User: How can a small protein grip a site that offers an exposed strand edge, with backbone groups free to hydrogen bond, beside a mix of greasy and polar side chains? The target is an acyl-CoA thioesterase from a Bacteroidales bacterium.

Target sequence: MTNPKPHEFFHSIPIQIRFNDIDKLEHVNNSVYQQFYDLGKVDYFDLVLGEHMDWNVEGLVIASISIEFLISIQLHDKIEVRSKVYEIGNKSLKMKQEIFNLTTGTVASTSKSVMVNYSNSQMKTLPIPDKWRERISAYEKDLSF

Starting minibinder: SRRGRRRLRIEVTMKFRKGNRSVEVNLVLYDLEDAAEGIEDWPKLYKDFVGPEMTVEVTVEEE

Folding the sequences together gives this model.
Amino acid sequence: MTNPKPHEFFHSIPIQIRFNDIDKLEHVNNSVYQQFYDLGKVDYFDLVLGEHMDWNVEGLVIASISIEFLISIQLHDKIEVRSKVYEIGNKSLKMKQEIFNLTTGTVASTSKSVMVNYSNSQMKTLPIPDKWRERISAYEKDLSF
Amino acid sequence: SRRGRRRLRIEVTMKFRKGNRSVEVNLVLYDLEDAAEGIEDWPKLYKDFVGPEMTVEVTVEEE
């Protein structure tokens, strides 16, 4: 049998770096990385779930996020955010992301987050809908949930 | 030579609470100026939590 392979990203989006993203040390301010990762999350779930969330009914919210800053990003670098759900629990899921620098050929940052299905109208967490679980499972072809 | 010099690994953990919801943010950085910038700027992303409690924990480790 083959060795376990690394998780493969099937989702990525290009990110436009703006002049105001650059701090006075001439690289992207680390707090801006959250904006990049959030754009990746929105695009991922819009694409994969095939519907927009209505948080009055139910929607995914962040419970935790961990970001590692490996290599600084410069204004003229070409970057993309890669996103993958790697675990689905009863009421939560785990997403891994990375910022890949196409200009340098390196991973500039990695991230892991836990998101929870929450209903604003019920003010509580809810199980991940079977339809979302099925769609994510079909998208993440190298994993079993 | 700086080749043998170990770098610092800095973990910043921030916890924000809003009612019955909370968000935990963990940043792993390798530069003290970046860590200081993170501690200053990241709470601004969570200013809109009504009545938030915030804690910050910093761990520094030489690698």
């Amino acid at each position: 049998m083959t060795n376990p392979k690394p998780h493969e990203f099937f989702h990525s989006i290009p990110i436009q770096i703006r002049f105001n993203d650059i701090d006075k040390l001439e690289h992207v301010n680390n707090s801006v990385y959250q904006q990049f990762y959030d754009l990746g999350k929105v695009d991922y779930f819009d694409l994969v779930l095939g519907e927009h969330m209505d948080w009055n009914v139910e929607g995914l919210v962040i419970a935790s996020i961990s970001i590692e800053f490996l290599i600084s990003i410069q204004l003229h670098d070409k970057i993309e955010v890669r996103s993958k759900v790697y675990e689905i629990g009863n009421k939560s899921l785990k997403m891994k992301q990375e910022i890949f620098n196409l200009t340098t050929g390196t991973v500039a940052s990695t991230s892991k987050s836990v998101m929870v299905n929450y209903s604003n109208s019920q003010m509580k967490t809810l199980p991940i809908p079977d339809k979302w679980r099925e769609r994510i499972s079909a998208y993440e072809k190298d994993l079993s949930f | 030579s700086r080749r043998g010099r170990r770098r610092l690994r800095i973990e910043v953990t921030m916890k924000f609470r809003k009612g019955n919801r909370s968000v935990e943010v963990n940043l792993v950085l390798y530069d003290l100026e970046d860590a200081a910038e993170g501690i200053e700027d990241w709470p601004k992303l969570y200013k809109d939590f009504v009545g938030p409690e915030m804690t910050v924990e910093v761990t520094v480790e030489e690698e």

Expert: The starting design pairs its second strand, from E24 to V28, with the target strand from A63 to F69. Its helix covers the neighbouring patch, where binder W42 lies against target N30, S31, Q34 and I67. All structures and outcomes here are computed, with no experimental confirmation.

User: What do the binder mutations V23W and V25M do?

Expert: Predicted binding is much weaker. On the pairing strand, W23 gains contact with target I62, A63 and I65, and M25 still touches I65. However, the helix loses its hydrogen bonds to target N29 and N30, so the added bulk may shift the binder.

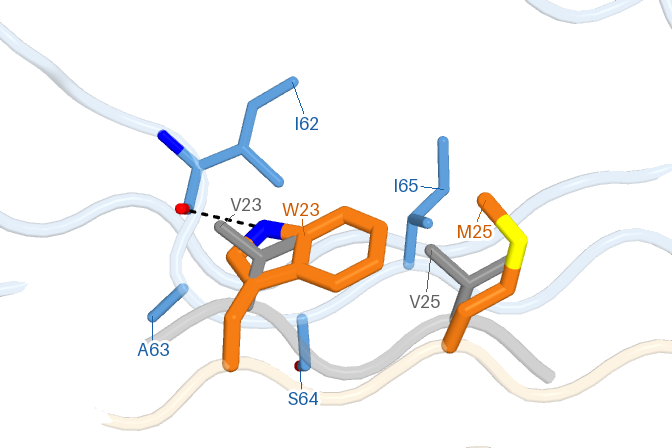
V23W and V25M near target I62, A63 and I65, with old side chains gray, new ones orange and target residues blue. In every panel, a dashed line is a polar contact in that particular model; the text follows the consensus of the predictions, so the two can differ.

User: What about N20T, E33F and G38E?

Expert: They are predicted to weaken binding greatly. T20 and F33 make no lasting contact. E38, in the helix, reaches target N30 and S31, but binder D34, E37 and D41 lose their hydrogen bonds. A long side chain replacing glycine may crowd this spot.

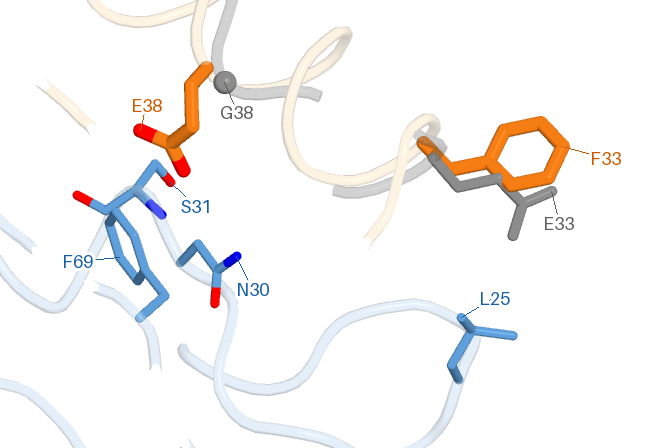
G38E and E33F with target L25, N30 and S31.

User: And E37Q with Y46W?

Expert: Predicted binding is stronger, making this mutant the best design so far. Q37 keeps the hydrogen bond to target N29 while removing a negative charge near target D23. Further along the helix, W46 trades a hydrogen bond with target Q34 for hydrophobic contact with I62. Either change could account for the gain.

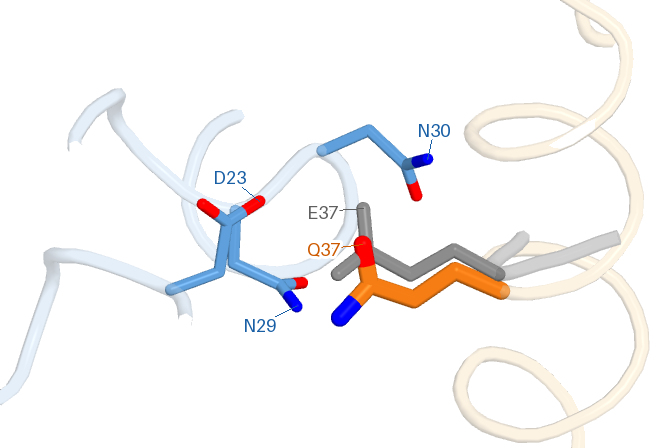
E37Q beside target D23, N29 and N30.

User: Building on that, what do N26D, V28T and D34A do?

Expert: Predicted binding is far weaker, and the mutant has no reliable placement on the target. Binder N26 and V28 had paired with the target strand, and D34 with target N30. D26 puts a charge where an amide hydrogen bonded to target S66, which may be costly, but the cause is unresolved.

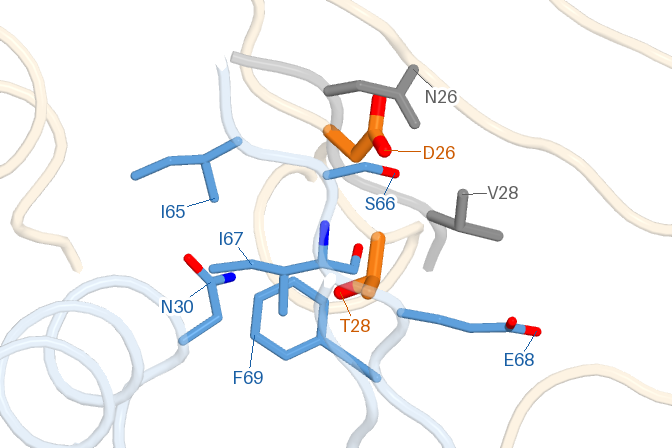
N26D and V28T, overlaid on the earlier design's pose, with target I65, S66, I67, E68 and F69.

User: How do Y30F and E33D fare?

Expert: They are predicted to weaken binding. Without its hydroxyl, binder loop residue 30 loses the hydrogen bond and packing with target E68, keeping only F69. The shorter D33 also lets go of target L25. Both losses could matter.

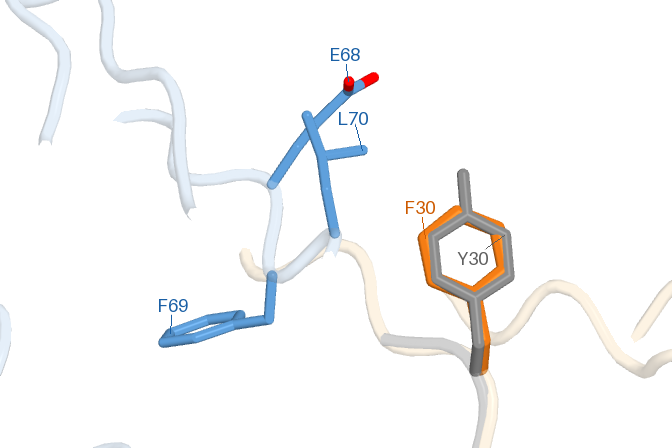
Y30F near target E68, F69 and L70.

User: What happens with G38S, D41L and L45Y in the helix?

Expert: Predicted binding is weaker. L41 cannot make the aspartate's hydrogen bond to target N29, and binder D34 loses its bond to target N30. Y45 gains one to target D38 but leaves S31, apparently a poor exchange overall. S38, like the glycine, only grazes the target.

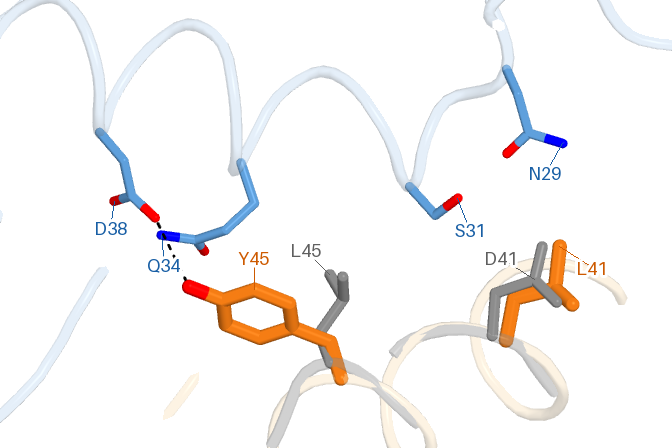
L45Y and D41L with target N29, S31, Q34 and D38.

User: And S22F, L27Y and L29Q on the strand?

Expert: This mutant is predicted to bind more weakly. F22 remains peripheral, Y27 adds contact with target I67, and Q29 hydrogen bonds to target N30 while binder W42 loses its own bond there. Polar groups may be unwelcome beside target F69, though the contacts give no clear answer.

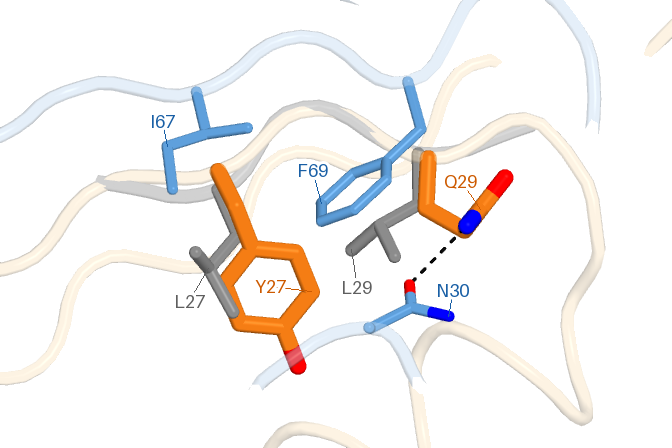
L29Q and L27Y beside target N30, I67 and F69.

User: What about Q37L, W42V and L45V?

Expert: Predicted binding is much weaker. L37 gives up the hydrogen bond to target N29, and V45 scarcely reaches S31 and Q34. V42 loses everything the tryptophan did against target N30, S31, Q34 and I67, probably leaving a gap under the helix.

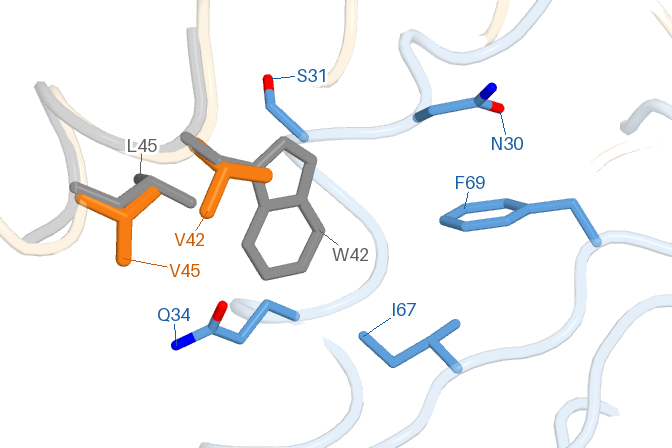
W42V and L45V with target N30, S31, Q34 and I67.

User: What do N20M, V23D and E24W do?

Expert: They are predicted to weaken binding sharply, leaving the docking position uncertain. Binder N20 was marginal, but V23 rested on target I62 and A63, and E24 paired with the target backbone. Aspartate suits both strands and greasy surfaces poorly, so it is a plausible culprit, although these mutations cannot be separated.

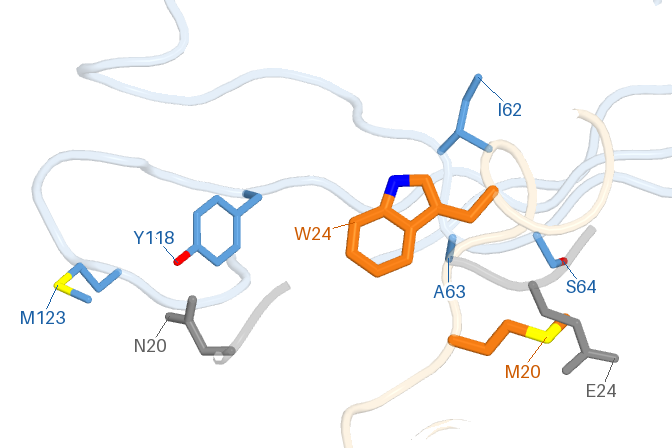
N20M and E24W, superimposed on the earlier design's pose, with target I62, A63, Y118 and M123.

User: And V28T with L29F?

Expert: Predicted binding is essentially unchanged, so neither is kept. T28 preserves the backbone pairing with target I67 and F69, suggesting that threonine alone does not explain the earlier loss of a reliable pose. F29 adds contact with target N30, while binder V23 and Y30 lose some packing.

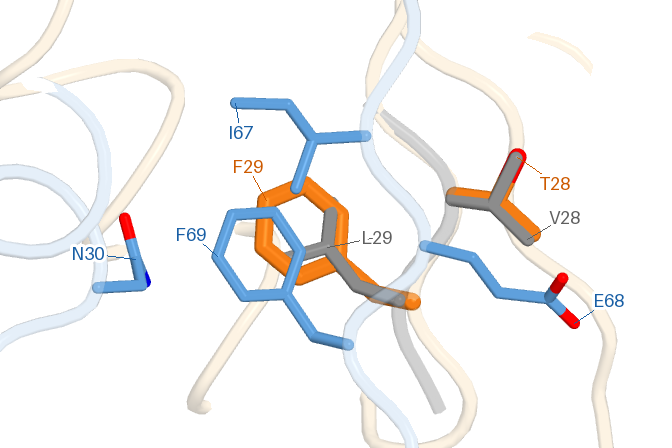
V28T and L29F with target N30, I67, E68 and F69.

User: What if L29F comes with S22K and F49R?

Expert: Predicted binding is stronger, and this becomes the best design so far. In the helix, F49 had no consistent contact, whereas R49 forms a salt bridge with target D38. F29 again touches target N30 and F69, binder W46 gains a hydrogen bond to target Q34, and K22 stays peripheral. Since L29F brought no gain alongside V28T, the salt bridge is the likeliest contributor, though it is not isolated.

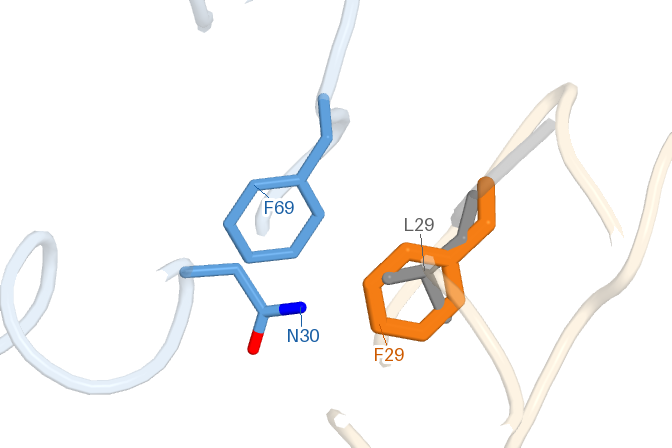
L29F beside target N30 and F69.

User: From there, what do V28F, L45D and R49Q do?

Expert: Predicted binding is far weaker. F28 maintains the strand pairing, but Q49 loses the salt bridge to target D38 and D45 no longer packs against target Q34. Removing a positive charge and adding a negative one probably suits this acidic end of the site badly.

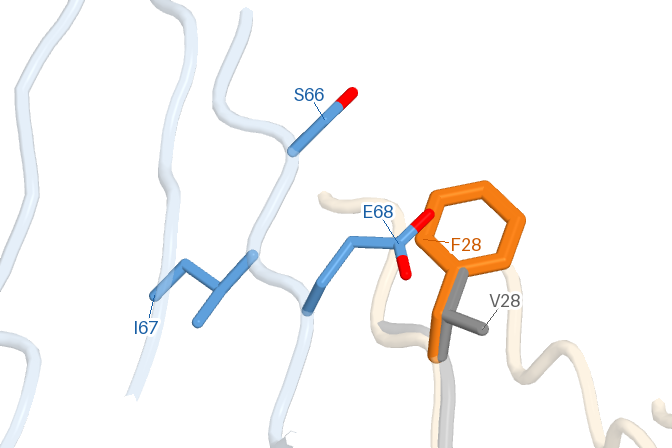
V28F with target S66, I67 and E68.

User: How about W42I and G51A?

Expert: The pair is predicted to weaken binding substantially. Binder loop position 51 stays clear of the target. I42 touches only target S31, giving up the hydrogen bond to N30 and the packing across N30, Q34, I67 and F69. As with valine, a branched aliphatic side chain seems unable to replace the broad indole ring.

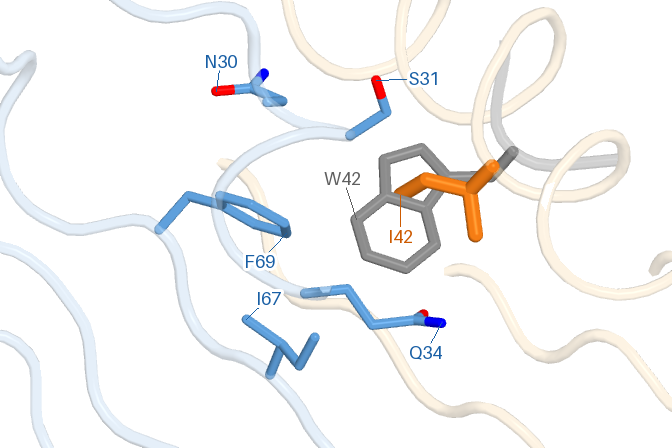
W42I with target N30, S31, Q34, I67 and F69.

User: And D34E, G38P and R49K?

Expert: Predicted binding is much weaker. E34 keeps the backbone hydrogen bond to target N30 but loses the other link to it. K49, although positive, fails to hold target D38. Proline may also distort the helix, which would fit binder D41 and W42 losing their bonds to target N29 and N30.

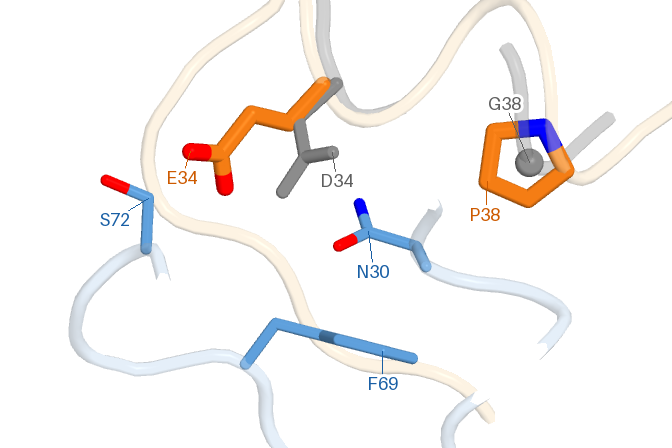
D34E and G38P near target N30, F69 and S72.

User: What do M14F, V28I and G38A do?

Expert: Predicted binding stays about level, and they are not carried forward. F14, on the first strand, is away from the interface, and I28 keeps the pairing with target I67 and F69. A38 only brushes target N30, so a methyl group apparently fits here.

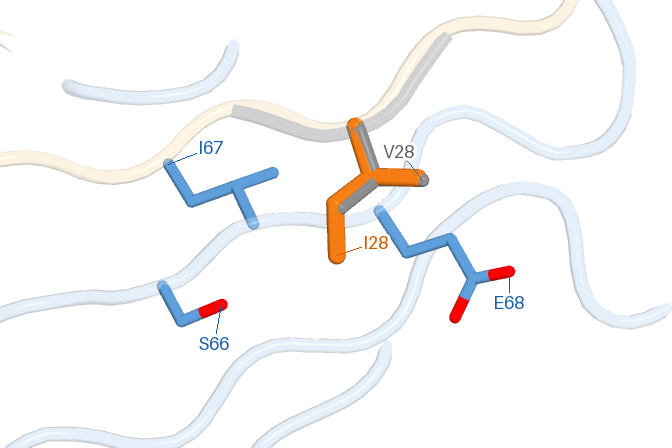
V28I beside target S66, I67 and E68.

User: What about E33I and W46S?

Expert: They are predicted to weaken binding greatly. Binder E33 had only slight contact with target L25, and I33 has none. S46 loses the tryptophan's hydrogen bond to target Q34 and its packing on Q34 and I62. Binder W42 also slips from target N30 and F69, suggesting that the tryptophans support each other.

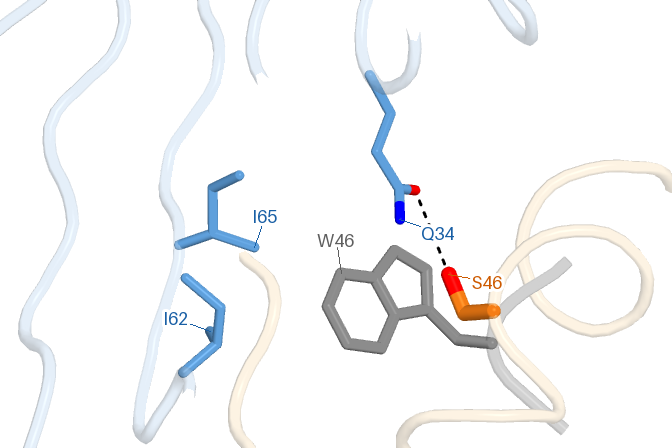
W46S with target Q34, I62 and I65.

User: And N26V, L27V and F29L?

Expert: Predicted binding is far weaker, although the backbone pairing survives. V26 cannot hydrogen bond to the side chain of target S66, V27 no longer reaches target I67, and L29 loses target N30. Pairing seems to need support from the side chains.

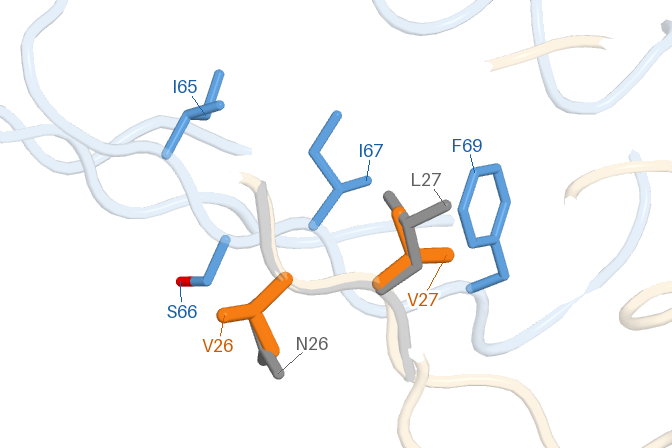
N26V and L27V with target I65, S66, I67 and F69.

User: Which design is best overall?

Expert: It carries S22K, L29F, E37Q, Y46W and F49R. Its predicted binding is much stronger than the starting design's, and its interface is modelled with confidence.

Its sequence: SRRGRRRLRIEVTMKFRKGNRKVEVNLVFYDLEDAAQGIEDWPKLWKDRVGPEMTVEVTVEEE

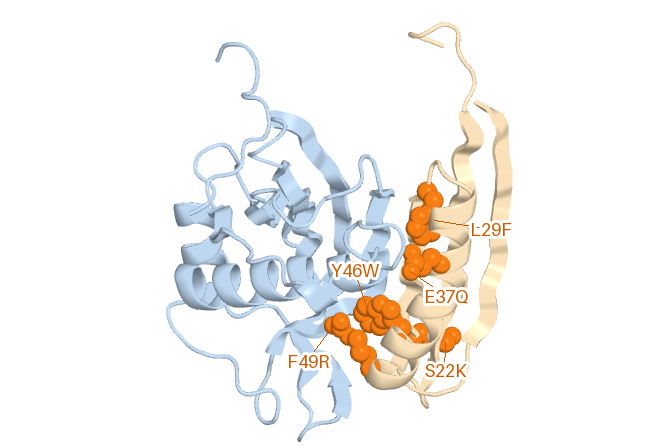
The whole final complex, with the target pale blue, the binder pale orange and side chains that differ from the start as orange spheres.

User: So what does this target want from a binder?

Expert: The predictions favor a strand that pairs with target A63 to F69 through binder positions 24, 26 and 28. They favor modest hydrophobic residues at 23 and 25, asparagine at 26 for target S66, leucine at 27 and leucine or phenylalanine at 29 against target F69, and tyrosine at 30 for target E68. Position 28 accepts valine, threonine or isoleucine.

On the binder helix, they favor tryptophans at 42 and 46 to span the target surface from N30 to I62, leucine at 45 against target Q34, and arginine at 49 for target D38. Binder D34 and D41 supply hydrogen bonds to target N30 and N29, with neutral glutamine at 37 near target D23.

Because the mutations come in groups, these individual preferences are inferences. The predictions argue against shrinking either tryptophan, going beyond alanine at 38, putting bulk or charge at 23, removing the polar groups at 26, 30 and 41, and adding negative charge near target D38.